The target is the endoribonuclease L-PSP from Actinomycetes: MHTLDSPDLVAPLGHYSYTTVHNGTVHVSGLLPLDAQGRPLAAEGFAAQARQVLHNLDRCLDAAGTTRQRLVSVTAYVTDLDQWGAFDAEYAAWIGDHRPARAVVGVARLHYDCQLEIQAVASAFTEEEAARDNAS

The starting antibody Fv, numbered sequentially along each chain: VH: QVQLQQSGAELVRPGASVTLSCKASGYDIAMSSVHWVKQTPVHGLEWIGTIYTFNDKTAYNQKFKGKAILTAGKSSSTAYMELRSLTSEDSAVYYCTGLINQLWYWGQGTLVTVSA VL: DVVMTQTPLSLPVSLGDQASISCRSSQSLLDNDGKNTFHWYLQKPGQSPNLLIYKVSKRVSGVPDRFSGSGSGTDFTLKISRVEAEDLGVYFCSQVSLDDFTFGGGTKLEIK

A model of the two together, with the target as the first chain:
Amino acid sequence: MHTLDSPDLVAPLGHYSYTTVHNGTVHVSGLLPLDAQGRPLAAEGFAAQARQVLHNLDRCLDAAGTTRQRLVSVTAYVTDLDQWGAFDAEYAAWIGDHRPARAVVGVARLHYDCQLEIQAVASAFTEEEAARDNAS
Amino acid sequence: QVQLQQSGAELVRPGASVTLSCKASGYDIAMSSVHWVKQTPVHGLEWIGTIYTFNDKTAYNQKFKGKAILTAGKSSSTAYMELRSLTSEDSAVYYCTGLINQLWYWGQGTLVTVSA
Amino acid sequence: DVVMTQTPLSLPVSLGDQASISCRSSQSLLDNDGKNTFHWYLQKPGQSPNLLIYKVSKRVSGVPDRFSGSGSGTDFTLKISRVEAEDLGVYFCSQVSLDDFTFGGGTKLEIK
Repeated sequence: MHTLDSPDLVAPLGHYSYTTVHNGTVHVSGLLPLDAQGRPLAAEGFAAQARQVLHNLDRCLDAAGTTRQRLVSVTAYVTDLDQWGAFDAEYAAWIGDHRPARAVVGVARLHYDCQLEIQAVASAFTEEEAARDNAS
Repeated sequence: QVQLQQSGAELVRPGASVTLSCKASGYDIAMSSVHWVKQTPVHGLEWIGTIYTFNDKTAYNQKFKGKAILTAGKSSSTAYMELRSLTSEDSAVYYCTGLINQLWYWGQGTLVTVSA
Repeated sequence: DVVMTQTPLSLPVSLGDQASISCRSSQSLLDNDGKNTFHWYLQKPGQSPNLLIYKVSKRVSGVPDRFSGSGSGTDFTLKISRVEAEDLGVYFCSQVSLDDFTFGGGTKLEIK
């Protein structure tokens, strides 16, 4: 088992790693809509927060050597379930045709008064899969 | 119950500095940000800057960069704004405000009067 | 920077009148036509601004239903269906983004 941070994101702001890789599985910590300088987009609109969280997820997956097409499970925590449709629209545009397991869950509050947090699990590429992909 | 309590009125001389405080209660200040706003009859409400208390990052309106310095004490649940090199143009009511559960809460305001 | 322009600057009314206040932004407000970033405040004499309507049209708990907000893009409106004495004061619109928190110049609602 090993842990990874992303060079494109601020250092973790607490006692966690952005990702943990174990037995071919990439576990991504709950990601908040923080920008590259670590500022939360809490005052921005929901769609801007969703795009930022999804961008941050891409940075974590890239650092772990995998992609959004390898997502297995995605859990979205929202502070307002009336935003389910707005989340689904941003997520669908971002994920494309891939349909990983998903939950969208209402929660009372998120850190820094953010409106969205995403936790995810992805499949890592095996050495053989990575070698085939690089050869093409 | 969310409340922002600001320090009392200040009467200061030109050229001095003053530090205003904003104490948060009813929530953990480290879970939010504190924004500072100036109000005058001439300019209305003007955003000064923001402090993100969990990592002490700041953002300033360029008009107030160098004039205002924002800090926070997480253990005391208090945000601070230092106003430097005061002039009569700094005489105003200053507010702190924070976003909690999608609602904007405001302190009661602190009057700063700069007088010779 | 986004500039917020309110009209009128002064709105004299009789009690029971309908009142309408306009706010125009210099740029289209993003994300749901400003619903997440556009707000109305009421400031009564000697008080701080108090959030009245948030996300264009959502009333804060305790705000009477005679207040309504609407609008999208660059044009936003606050309406009071029947003005009461407690509604008098200065109304401000606002928008907020990460580095750009701006307010309208205010509209004073006052008795004729």

Every structure and outcome here is a computed prediction, untested by experiment.

Heavy-chain Met31 packs on the target's His111 and hydrogen-bonds to Tyr112, while neighboring Ser32 has no steady contact. Light-chain Asn36 meets the target's Gly45, and light-chain Asp99 forms a salt bridge with its Arg39. If heavy-chain Met31→Thr and Ser32→Thr were combined with light-chain Asn36→Gly and Asp99→Ala, would predicted binding suffer?

Prediction: No, it would hold steady, and the starting design stays. The His111 packing and salt bridge go, but the backbone bond to Tyr112 survives. Ala99's backbone now bonds to the target's Glu44 and heavy-chain Lys57 packs on Arg39, perhaps compensating.

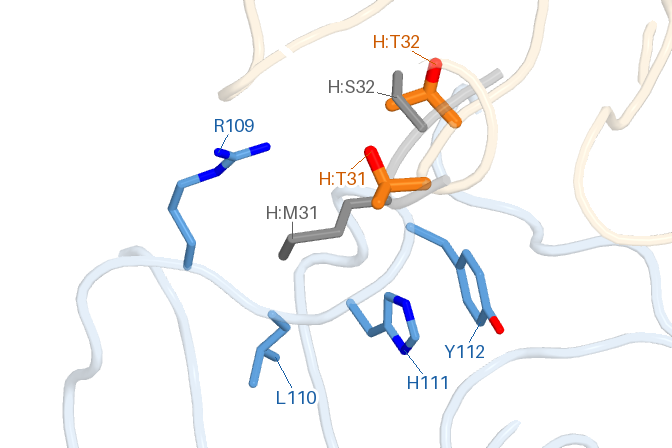
Heavy-chain Met31→Thr and Ser32→Thr near His111 and Tyr112, with old side chains gray, new ones orange and target residues blue. These views use one predicted model apiece and draw its polar contacts as dashes; the text counts only contacts that most of the models share.

Heavy-chain Trp104 rests against the target's Ala43, and light-chain Asn36 against its Gly45. With Trp104→Lys and Asn36→Gln, where does predicted binding stand relative to the starting design?

Prediction: Behind it, with no reliable placement on the target. Lysine may poorly replace a broad ring against alanine, but neither substitution is isolated.

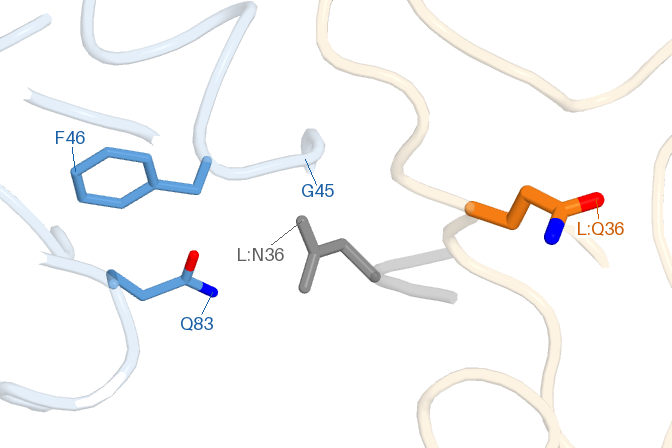
Light-chain Asn36→Gln, overlaid on the earlier pose, near target Gly45, Phe46 and Gln83.

In CDR-H3, the backbone of heavy-chain Gln102 hydrogen-bonds to the target's Asp113. Is modelled binding preserved with Gln102→Val?

Prediction: No, it is reduced, and the pose becomes uncertain. Valine has the same backbone groups, so its branched, nonpolar side chain may be what fits poorly beside this acidic residue.

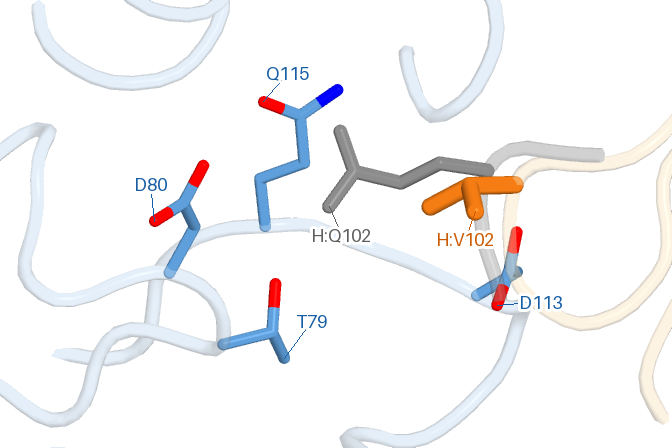
Heavy-chain Gln102→Val near target Asp80, Asp113 and Gln115.

Light-chain Leu98, in CDR-L3, lies against the target's Arg39 and Glu44 and bonds to Glu44 through its backbone. Which is expected to bind more tightly, Leu98→Ser or the starting design?

Prediction: The starting design. The variant finds no dependable pose, plausibly because serine is too small and polar to cover the carbon stems of those charged residues.

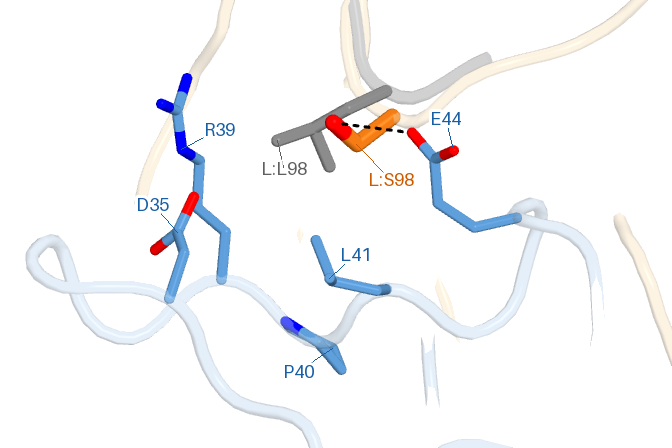
Light-chain Leu98→Ser near target Arg39, Leu41 and Glu44.

Heavy-chain Tyr52, in CDR-H2, packs against Arg39 and Pro40 in a target loop. Would Tyr52→Ile hurt predicted binding?

Prediction: Yes, and the model cannot place the variant with confidence. Arginine and proline both pack well against aromatic faces, which isoleucine lacks.

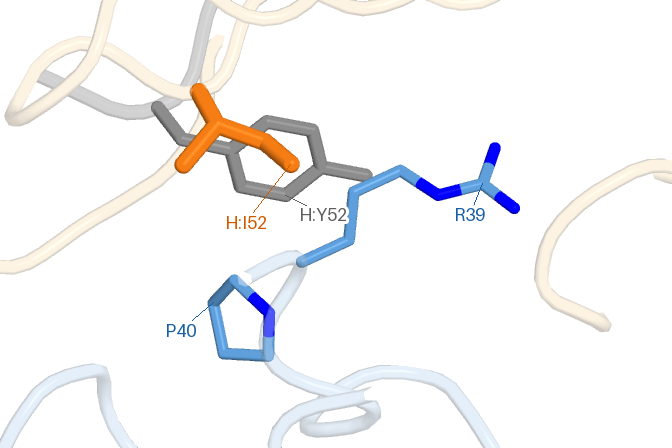
Heavy-chain Tyr52→Ile beside target Arg39 and Pro40.

Heavy-chain Phe54 contacts the target's Leu13, Pro40 and Tyr112. Heavy-chain Asn101 meets its Arg109 and makes a backbone hydrogen bond to Asp113. Where does Phe54→Tyr with Asn101→Ala stand in predicted binding?

Prediction: Behind the starting design, with its pose unresolved. The hydroxyl may disturb a largely nonpolar patch, or alanine may lose the packing on Arg109.

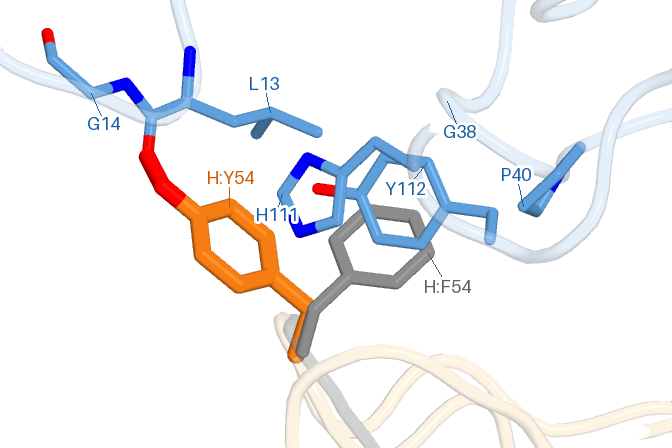
Heavy-chain Phe54→Tyr near target Leu13, Pro40 and Tyr112.

Heavy-chain Tyr52 covers the target's Arg39 and Pro40, while light-chain Asp31 only grazes Ala47 and Arg51 on a target helix. Is modelled binding preserved with Tyr52→Leu and Asp31→Glu?

Prediction: No, it is reduced, and no clear pose emerges. As with isoleucine, losing the ring is a likely cause, though Glu31 may contribute.

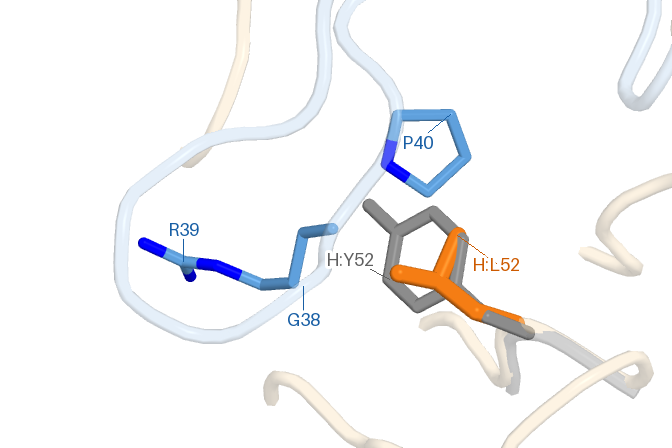
Heavy-chain Tyr52→Leu, overlaid on the earlier pose, near target Gly38, Arg39 and Pro40.

On the heavy chain, Phe54 meets the target's Leu13, Pro40 and Tyr112, Asn55 hydrogen-bonds to the Gly38 backbone, Lys57 brushes Gln37, and Asn101 contacts Arg109 and Asp113. Which is expected to bind more tightly, the starting design or one with Phe54→Trp, Asn55→Ile, Lys57→Val and Asn101→Arg?

Prediction: The variant, which becomes the best design so far. Trp54 keeps Pro40 and Tyr112 and takes over the Gly38 bond, Ile55 packs on Leu13, Gly38 and Arg39, and Val57 still only skims Gln37. Arg101 retains both contacts despite the like charge of Arg109. Fuller nonpolar packing may explain the gain, but no single substitution can be credited.

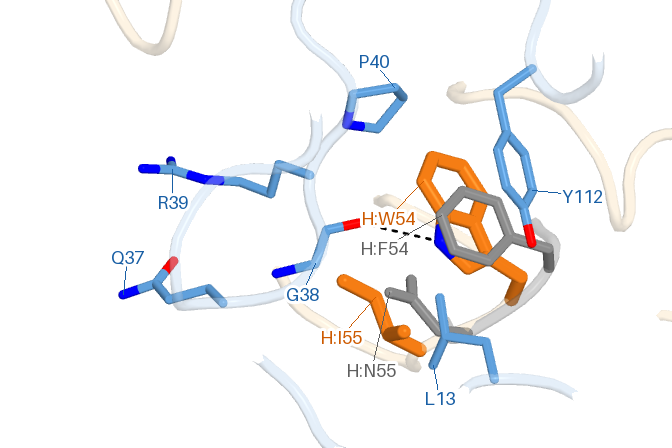
Heavy-chain Phe54→Trp and Asn55→Ile near target Leu13, Gly38, Arg39, Pro40 and Tyr112.

Heavy-chain Leu99, in CDR-H3, sits against the target's Ala42 and Ala43. If Leu99→Tyr were made, would predicted binding suffer?

Prediction: No, it would improve, and Tyr99 is carried forward. Its ring meets the same alanines, probably covering them more fully. Light-chain Asp31 gains contact with the target's Gly45, and light-chain Asn36 bonds to its Gln115. Heavy-chain Trp54 loses its Gly38 bond and Gln102 its Asp113 and Gln115 contacts, so these appear dispensable here.

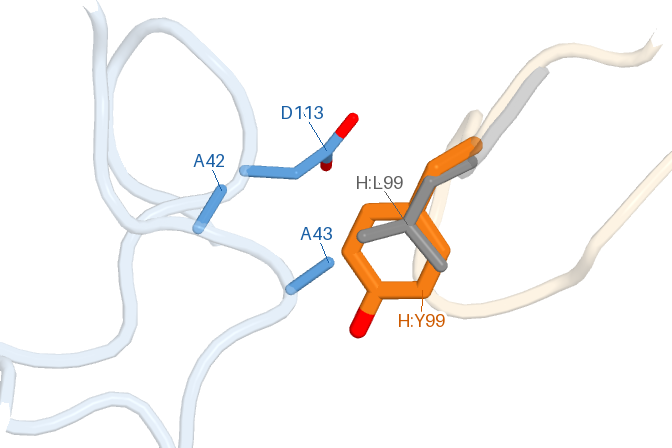
Heavy-chain Leu99→Tyr near target Ala42, Ala43 and Asp113.

Heavy-chain Thr53, in CDR-H2, makes no lasting target contact. Where does Thr53→Pro stand in predicted binding against the best design so far?

Prediction: Ahead, and it is kept. Proline makes no steady contact either, so contacts do not explain the gain. It may stiffen the loop that presents Tyr52 and Trp54.

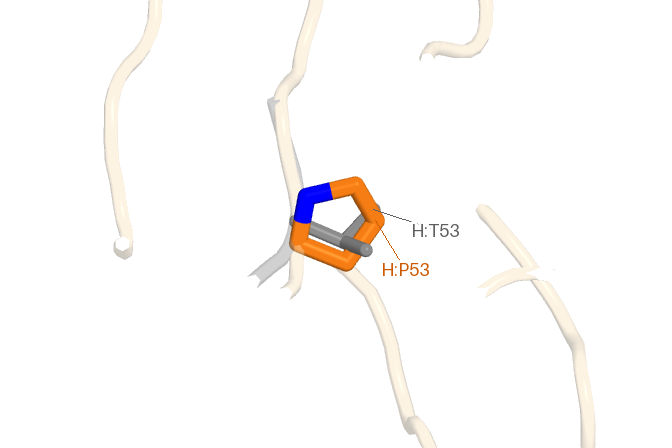
Heavy-chain Thr53→Pro, with no target residue close enough to draw.

Light-chain Leu30 has no steady target contact, and light-chain Val96 now only skims the target's Ala43 and Glu44. Is modelled binding preserved with Leu30→Ser and Val96→Pro?

Prediction: Preserved and improved, so both are kept. Their own contacts hardly change, but heavy-chain Tyr99 gains a hydrogen bond to the target's Ala42 backbone, and light-chain Lys58 a salt bridge with its Asp80. Either substitution might act indirectly, through loop shape.

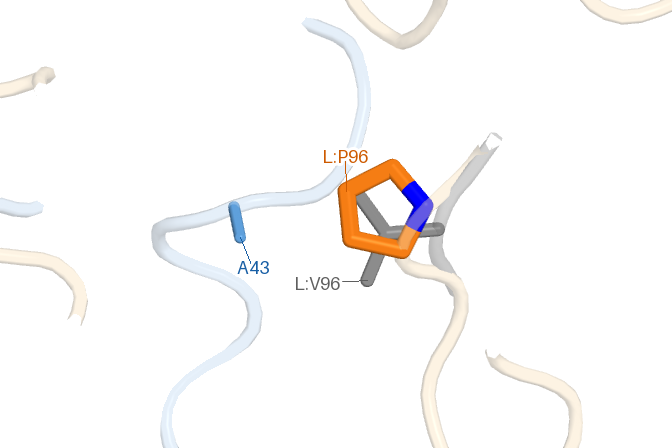
Light-chain Val96→Pro beside target Ala43.

Heavy-chain Trp54 packs on the target's Pro40 and Tyr112. Light-chain Asp31 now rests on the helical Ala47 and Ala48, bonding to the Ala48 backbone. Which is expected to bind more tightly, Trp54→Tyr with Asp31→Glu or the best design so far?

Prediction: The best design so far. Tyr54 trades Pro40 and Tyr112 for packing and a hydrogen bond with Leu13, while the longer Glu31 loses hold of the helix. Either loss could be responsible.

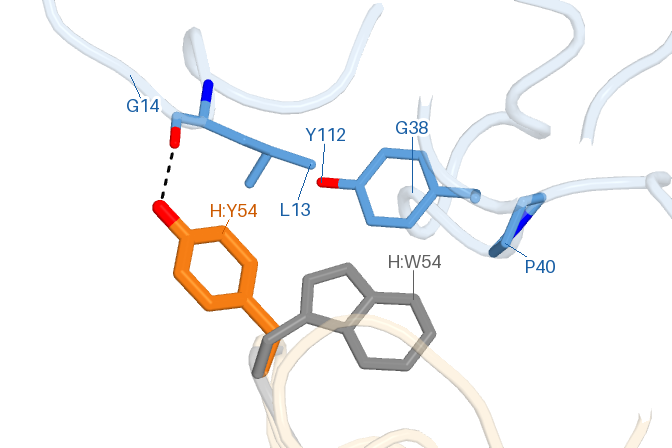
Heavy-chain Trp54→Tyr near target Leu13, Pro40 and Tyr112.

Heavy-chain Tyr99 covers the target's Ala42 and Ala43 and bonds to Ala42, while light-chain Asn32 lightly touches its Ala47, Arg51 and Glu90. Would Tyr99→Ser with Asn32→Arg hurt predicted binding?

Prediction: Yes. Ser99 leaves both alanines, and heavy-chain Trp104 also loses Ala43, although Gln102 regains its Asp113 bond. Arg32 packs against the like-charged Arg51. Lost packing or repulsion could account for the decline.

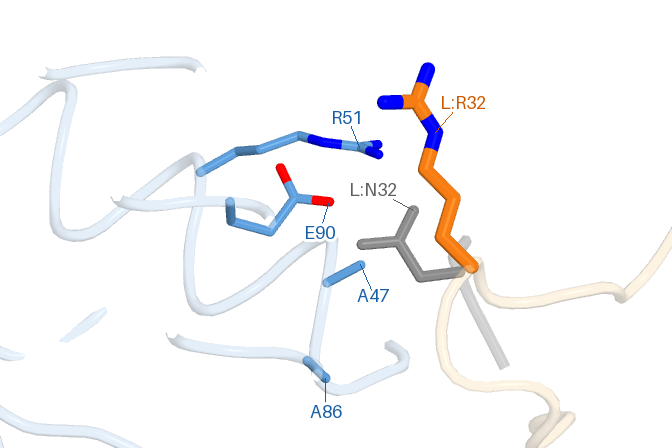
Light-chain Asn32→Arg near target Ala47, Arg51 and Glu90.

With light-chain Asn32 still at the fringe of the target's Ala47, Arg51 and Glu90, where does Asn32→Arg alone stand in predicted binding?

Prediction: Level with the best design so far, which stays. Arg32 makes a backbone hydrogen bond to Arg51 without evident benefit. This points to Tyr99→Ser as the main cause of the previous decline.

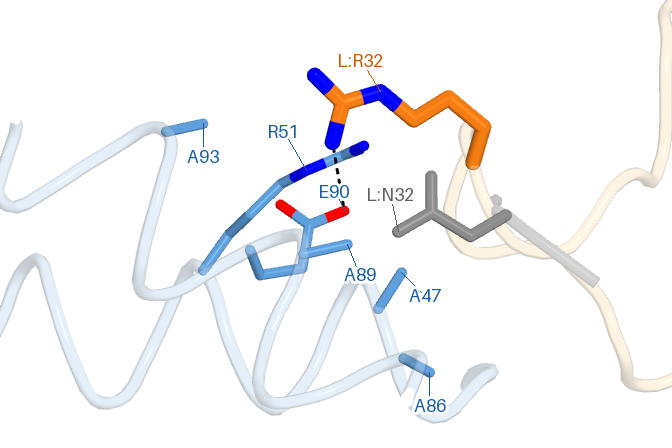
Light-chain Asn32→Arg alone, near target Arg51, Ala86 and Glu90.

Heavy-chain Trp54 spans the target's Pro40 and Tyr112. Is modelled binding preserved with Trp54→Pro?

Prediction: No, it is greatly reduced. Proline touches Tyr112 but loses Pro40, probably because it is too small to span them, and it may also distort CDR-H2.

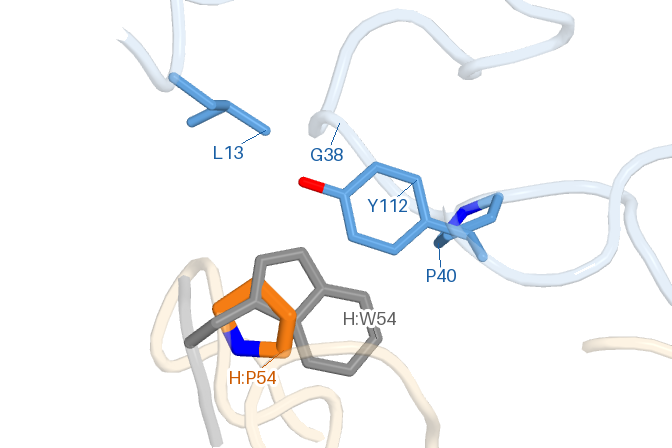
Heavy-chain Trp54→Pro near target Pro40 and Tyr112.

The best design overall carries heavy-chain Thr53→Pro, Phe54→Trp, Asn55→Ile, Lys57→Val, Leu99→Tyr and Asn101→Arg, plus light-chain Leu30→Ser and Val96→Pro. It is predicted to bind far better than the start, with moderate confidence in the interface.

Its sequence: VH: QVQLQQSGAELVRPGASVTLSCKASGYDIAMSSVHWVKQTPVHGLEWIGTIYPWIDVTAYNQKFKGKAILTAGKSSSTAYMELRSLTSEDSAVYYCTGYIRQLWYWGQGTLVTVSA VL: DVVMTQTPLSLPVSLGDQASISCRSSQSLSDNDGKNTFHWYLQKPGQSPNLLIYKVSKRVSGVPDRFSGSGSGTDFTLKISRVEAEDLGVYFCSQPSLDDFTFGGGTKLEIK

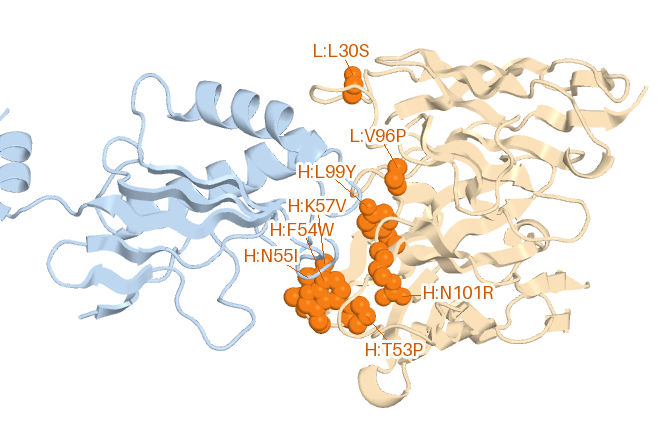
The final complex, with the target pale blue, the binder pale orange and side chains that differ from the start as orange spheres.

The predictions favor broad side chains against the target loop from Gly38 to Glu44. On the heavy chain, that means Tyr52 on Arg39 and Pro40, Trp54 spanning Pro40 and Tyr112, and Tyr99 with Trp104 over the Ala42–Ala43 patch. Nonpolar Ile55 fits alongside, and proline at 53 helps without steady target contact. On the light chain, they favor leucine at 98 against Leu41 and Glu44, and probably a short aspartate at 31 against the helix. Light-chain Lys58 and Asp99 pair with the target's Asp80 and Arg39, though the latter bridge appears replaceable.

The predictions disfavor isoleucine at heavy-chain 52, proline at 54, serine at 99 and valine at 102, as well as serine at light-chain 98. Heavy-chain Leu52, Tyr54, Ala101 and Lys104, and light-chain Glu31 and Gln36, also appear only in designs predicted to bind less well, but none is tried alone.